Designing a Minibinder for Uroporphyrinogen-III Synthase

The target is uroporphyrinogen-III synthase from Ruaniaceae.

Target sequence: MTDLTGTTVLVPRGGAWGERVSARVRARGGTPWVVALLETTPVTGPDVVTAQRRLATGTYDWLVVTSAATVDLVRGWDLQAKVAAVGPATASTLTEAGIVVDLVPDHTYSATGLLQVWPDEPAGSSVLLLRSDLARASLADGLRERGCEVTDVIGYRTTAAPVDDTDAARIRAGHADAALVTSGSMARALAALCPAPDTVVASIGPVTTADARDAGLPVHAEASERTIDHLLDALCDAVGQAAREEQS

Starting binder sequence: MTEEEKREEARRVADEFIEAWLRREREREPPPSLKEAIAGLDLDQQRVFHEVLREQMGGDDEE

Predicted structure:
């Protein structure tokens, strides 16, 4: 059994997610250390108010949802549009909120995957994209290239969370033997904390790995599939390899 | 059925959904239906199902 015995693992998000991931770390013999690296803040300005009103009156043919944070924003809104989700976790969150999901990518949890399954007919669909301030322009650009009229509205901002001075110092000093990153924004937030060089960083997938490396964060393990269990399995392998090398 | 047994059943249903999702590309099948996957679950079980999906697959949705 490859395990995390003796390994303190930084779990970069709190709440229910952090609790469940911590349980999976403990199941592998590891010690979870929850430090929230990101925070999201809903945007409540006039563009969002206008988008809400237009959704309620059927102005848009489609609402595109790119994050679970957007679901919290639109919960309880009158959605007179078809709904597209960028991936199964967003689709699951919409379903739990009572929102019918009309389109989900069939093989890639990304803007690229959504564009690949986007219906060709009718051309000229009006699309509301309600997104993070950090989202890539490629989705809006791709939809416009297909002839859609895209209204692009920032519905929430994602920023580095305030990490208290004690936790920041511990991250720099190597109190985390390992750290998990599940998005580019999370990898950038961790990189900004200057983790110790011997901290083993595990990435959820190749896009996150590329973003981490662009931010100057080394990546030592990459999940073979985009699930937390595959992420933790990749971490177990990397930690086991590091331990064998010290014994030599 | 105990509350723990109900939660374990919901986890198994979520695991099956995730496995089906991960395997679909080679055969170009549509994604598994969320609605059908949860149809046999009560509301508390559905909550557990959704928690498993968010835990396992939610880290990638911000992009």
């Amino acid at each position: 059994m490859t395990d995390l015995t003796g390994t303190t693992v930084l779990v970069p998000r709190g709440g229910a997610w952090g609790e469940r991931v911590s349980a999976r770390v403990r199941a592998r013999g590891g010690t979870p250390w929850v430090v929230a690296l990101l925070e999201t803040t809903p945007v409540t300005g006039p563009d969002v108010v206008t988008a809400q009103r237009r959704l309620a009156t059927g102005t848009y043919d489609w609402l595109v949802v790119t994050s679970a944070a957007t679901v919290d924003l639109v919960r309880g809104w009158d959605l007179q549009a078809k709904v597209a989700a960028v991936g199964p976790a967003t689709a699951s969150t919409l379903t739990e909120a009572g929102i019918v999901v009309d389109l989900v990518p069939d093989h890639t949890y990304s803007a690229t995957g959504l564009l690949q399954v986007w219906p060709d007919e009718p051309a000229g669909s009006s699309v509301l994209l309600l997104r993070s301030d950090l989202a890539r322009a490629s989705l809006a650009d791709g939809l416009r290239e297909r002839g859609c009229e895209v209204t692009d509205v920032i519905g929430y901002r994602t920023t580095a969370a305030p990490v208290d001075d004690t936790d920041a110092a511990r991250i720099r000093a190597g109190h985390a033997d390992a750290a998990l990153v599940t998005s580019g924004s999370m990898a950038r937030a961790l990189a900004a904390l200057c983790p110790a060089p011997d901290t083993v960083v595990a990435s959820i997938g190749p896009v996150t790995t590329a973003d981490a490396r662009d931010a100057g964060l080394p990546v030592h393990a990459e999940a073979s599939e985009r699930t937390i269990d595959h992420l933790l399995d990749a971490l177990c392998d990397a930690v086991g390899q590091a331990a064998r090398e010290e014994q030599s | 059925m105990t509350e723990e047994e109900k939660r374990e059943e919901a986890r198994r249903v979520a695991d099956e959904f995730i496995e089906a999702w991960l395997r679909r590309e080679r055969e170009r099948e549509p994604p598994p239906s969320l609605k059908e996957a949860i149809a046999g679950l009560d509301l508390d079980q559905q909550r557990v199902f959704h928690e498993v999906l968010r835990e396992q697959m939610g880290g990638d949705d911000e992009e």

All structures and outcomes here come from computational prediction, not measurement, and real binding may differ.

What happens when the starting binder, the first baseline, takes I to T at position 38, E to R at 51, E to I at 55 and Q to H at 56? The baseline has no reliable placement on the target, so the old residues have no known partners. Predicted binding is weaker. This design cannot be placed either, leaving no contacts to explain why.

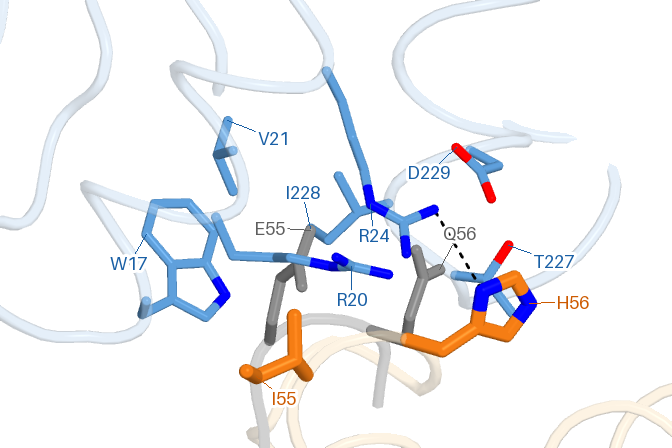
Binder Q56H and E55I near target W17, R24 and D229, with old side chains gray, new ones orange and target residues blue. The close-ups each come from a single predicted structure, whose polar contacts are dashed; a bond that most other predictions lack is treated as absent in the text.

How do W to Y at position 21 and E to R at 25 compare with the start? Both sit in the binder's first helix, without known partners. The pair is expected to hurt. The binding position remains uncertain, and the start stays the baseline.

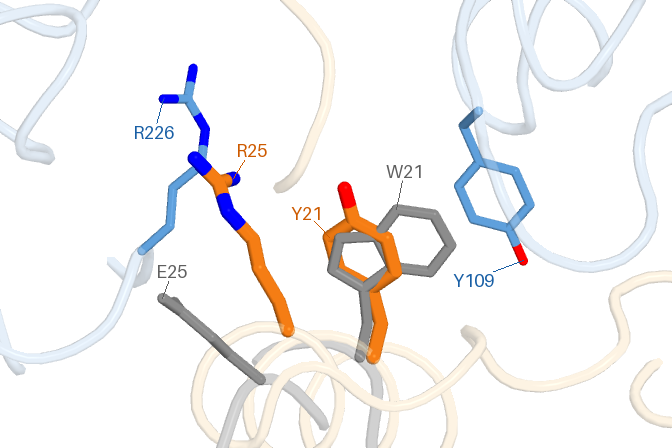
Binder W21Y and E25R, overlaid near target Y109 and R226.

What about I to L at position 18 with E to D at 25, again in the unplaced first helix? This is a poorer predicted binder. Both swaps preserve the side chain's character, but no dependable interface emerges to account for the decline.

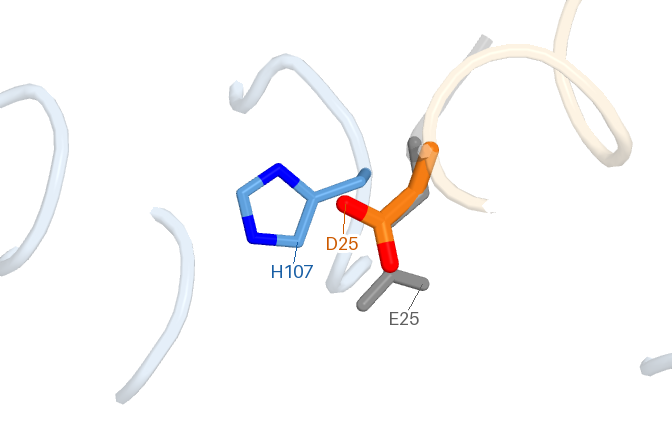
Binder E25D near target H107.

What follows from W to Y at position 21, R to Q at 54, M to F at 57 and G to P at 58? None of the old residues has an established contact. Predicted binding is much stronger, and this design becomes the baseline. The binder now has a defined position, with Y21 against target P88 and Y109. Q54, in the third helix, hydrogen-bonds to target T93 and E96. In the loop beyond, F57 rests on target P88, A89 and T227, and P58 on target T182, I204 and I228. The rings probably bury nonpolar surface, while proline may stiffen the loop. No single mutation can take the credit, and Y21 was not enough when paired with R25.

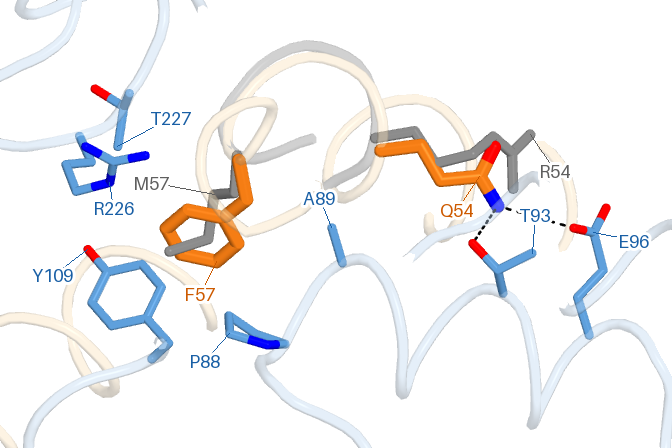
Binder M57F and R54Q near target P88, A89, T93, E96 and T227.

How does the new baseline respond to L to N at position 22, R to Y at 28, P to N at 31 and Q to S at 54? Binder L22, R28 and P31 lie against target E225, H107 and D106, respectively, and Q54 bonds to target T93 and E96. The set is expected to hurt badly, and the design loses its defined position. Serine may be too short to replace glutamine's bonds, though the other mutations could matter as much.

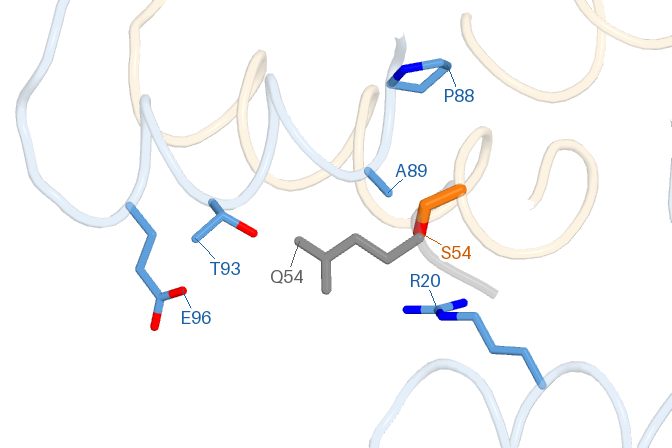
Binder Q54S near target T93 and E96.

What is the effect of R to H at position 26 and Q to L at 56? Binder R26 forms a salt bridge with target E225. Q56 touches target T227 and hydrogen-bonds to target I228 and D229. The design is a far poorer predicted binder, with no reliable placement. Histidine is shorter than arginine and mostly uncharged, and leucine's side chain cannot hydrogen-bond, so either polar attachment may have failed.

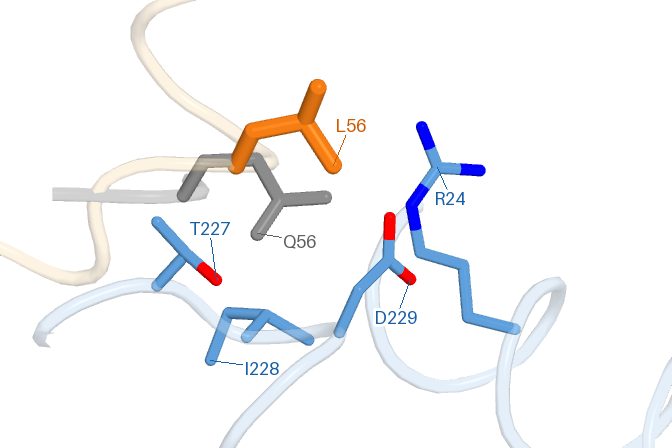
Binder Q56L near target T227, I228 and D229.

And if the mutations are R to F at position 26, R to K at 28, Q to E at 56 and D to Q at 60? Binder R26 and Q56 have the partners just described, R28 meets target H107, and D60 meets target V86. Predicted binding is much weaker, and the placement is again uncertain. Phenylalanine cannot form a salt bridge, and glutamate may be repelled by target D229. Since positions 26 and 56 change together both times, their effects cannot be separated.

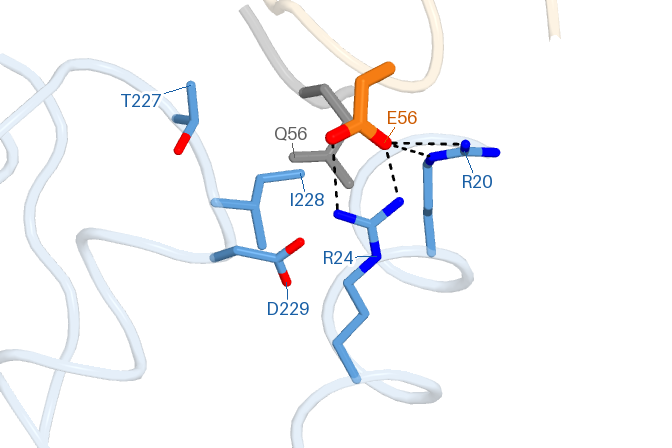
Binder Q56E near target T227, I228 and D229.

What do Y to G at position 21 and V to M at 52 do? Binder Y21 covers target P88 and Y109, while V52 only grazes target R24. They are expected to hurt, and no dependable interface remains. Glycine removes the packing side chain and tends to destabilize helices, a plausible cause, although M52 may contribute.

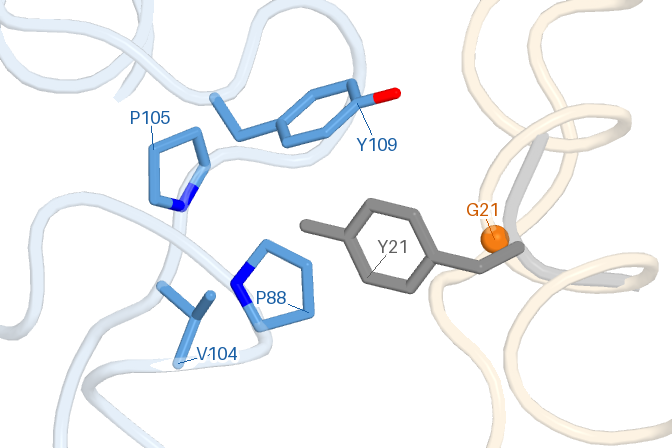
Binder Y21G, overlaid near target P88 and Y109.

How does Y to M at position 21 fare alongside E to N at 63? Binder Y21 has the same partners, and terminal E63 hydrogen-bonds to target R136, S183 and S185 and pairs with target R188. Predicted binding is about the same, so the baseline stays. M21 still covers target P88 and Y109, suggesting that nonpolar bulk can stand in for the ring. N63 moves to target S110, while binder E62 gains bonds to target G184 and S185, perhaps compensating.

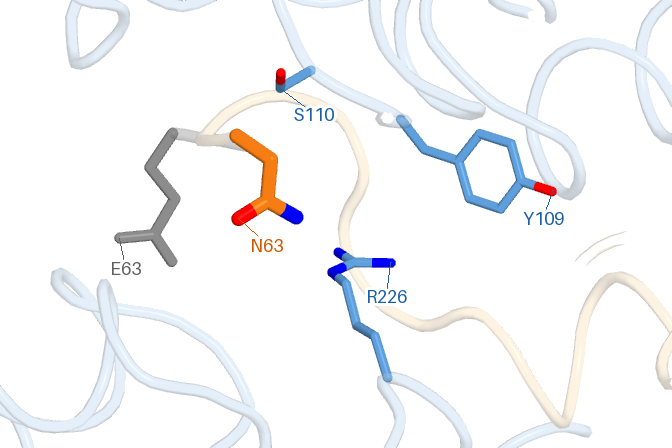
Binder E63N, overlaid near target Y109 and S110.

What comes of L to Y at position 22, E to D at 29, E to R at 55 and D to E at 61? Binder L22 touches target E225, E29 brushes target D106 and H107, and D61 meets target S67. E55 lies against target R20 and forms a salt bridge with target R24. This is a much poorer predicted binder that cannot be placed reliably. Putting arginine beside two target arginines is a likely problem, though that mutation is not tested alone.

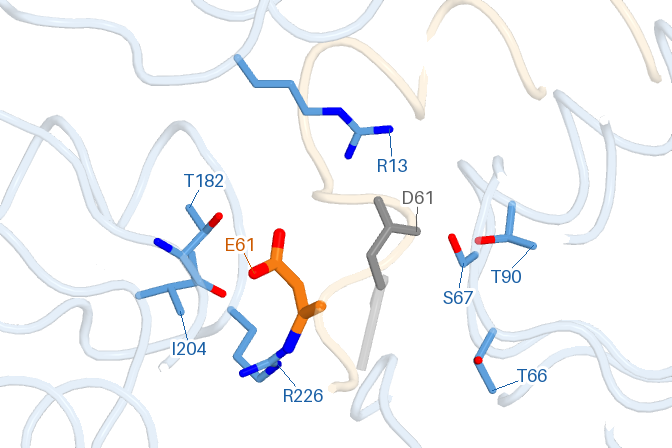
Binder D61E near target T66 and S67.

What does L to V at position 53 do by itself? Binder L53, in the third helix, sits against target S92. The mutation is expected to help, and V53 joins the baseline. Valine keeps that contact, while binder Q54 gains a hydrogen bond to target S92, E25 a salt bridge with target R226, and E29 a backbone bond to target Y109. The smaller side chain may let the binder settle more snugly.

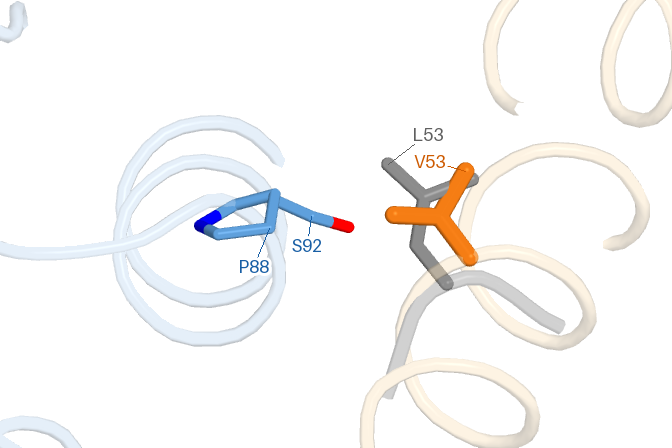
Binder L53V near target P88 and S92.

What of R to K at position 24 and E to D at 62? Binder R24 only skims target Y109, while E62 touches target S183 and bonds to target S185. Predicted binding is essentially unchanged, and neither mutation is kept. K24 has no consistent partner, and D62 makes only glancing contacts, including with target T66 and R136. Both positions seem to tolerate these charge-preserving swaps.

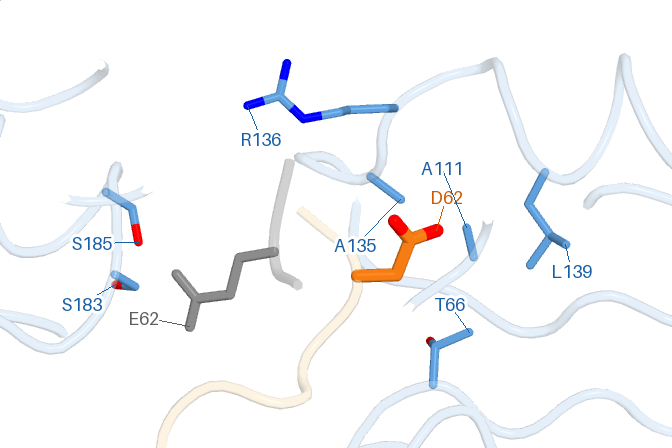
Binder E62D near target T66, R136, S183 and S185.

How do E to R at position 29 and F to Y at 57 turn out? Binder E29 bonds through its backbone to target Y109, and F57 rests on target P88 and T227. Predicted binding is far weaker. R29 has no lasting contact, and binder E25 loses its contacts with target Y109 and R226. Y57 keeps the old partners and adds target A89 and Y109, so the contacts explain the size of the drop poorly. The added hydroxyl may be awkward to bury, or the charge reversal may disturb the loop.

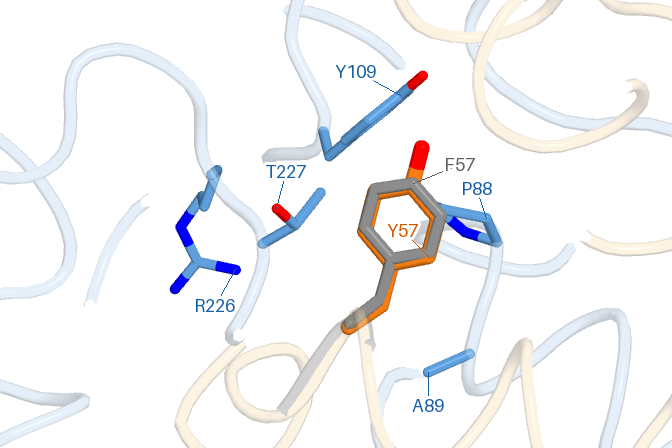
Binder F57Y near target P88, A89, Y109 and T227.

What results from E to K at position 25 with D to E at 60? Binder E25 touches target Y109 and pairs with target R226, while D60 touches target G87 and bonds to target T90. The design is a better predicted binder and becomes the baseline. K25 gives up the salt bridge but lies along target H107 and Y109. E60 keeps the old contacts and adds hydrogen bonds to the backbone of target A89 and T90. Its extra length probably brings the carboxylate within reach of these groups, though either mutation could drive the gain.

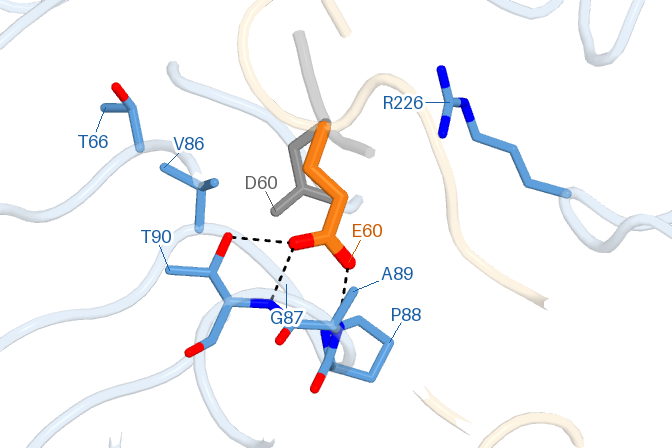
Binder D60E near target G87, A89 and T90.

What about S to A at position 33 alone? Binder S33 sits just before the second helix and has no consistent target contact. The mutation is expected to hurt greatly, and the binder loses its defined position. Target contacts do not explain this. Serine often caps the start of a helix, so its hydroxyl may support the binder's own fold.

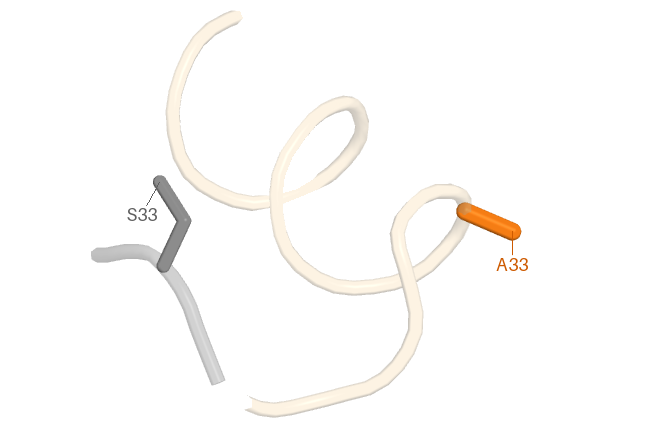
Binder S33A in an overlay, with no target residue close enough to draw.

The best design overall carries Y21, K25, V53, Q54, F57, P58 and E60. It is a far better predicted binder than the start, with a confidently modelled interface.

Final binder sequence: MTEEEKREEARRVADEFIEAYLRRKREREPPPSLKEAIAGLDLDQQRVFHEVVQEQFPGEDEE

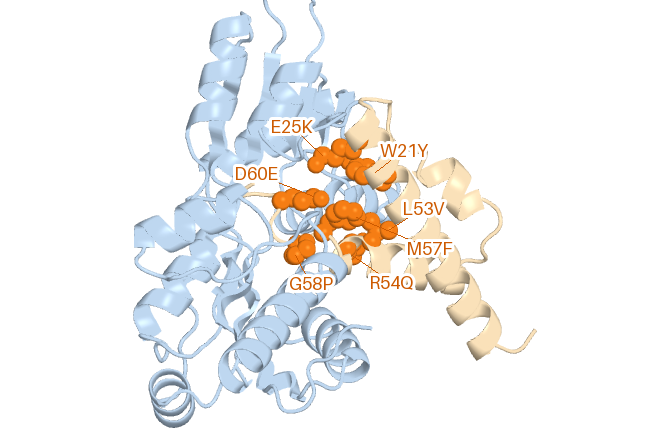
The final complex, with the target pale blue, the binder pale orange and side chains that differ from the start as orange spheres.

The predictions favor a bulky side chain, Y or M, at binder position 21 over target P88 and Y109, with F57 on the same patch and P58 against target T182, I204 and I228. At binder position 53, compact valine is preferred to leucine beside target S92.

Around this packing, the favored design matches polar partners: binder Q54 with target S92, T93 and E96, Q56 with target I228 and D229, and E60 with target A89 and T90. Binder R26 and E55 supply opposite charges for target E225 and R24, and K25 lies along target H107 and Y109. Most of these preferences rest on grouped mutations, and binder positions 24, 62 and 63 appear more forgiving.

The predictions argue against G21, Y57 combined with R29, and placing like charges beside target R24 or D229. They also favor keeping binder S33, which matters even without a steady contact to the target.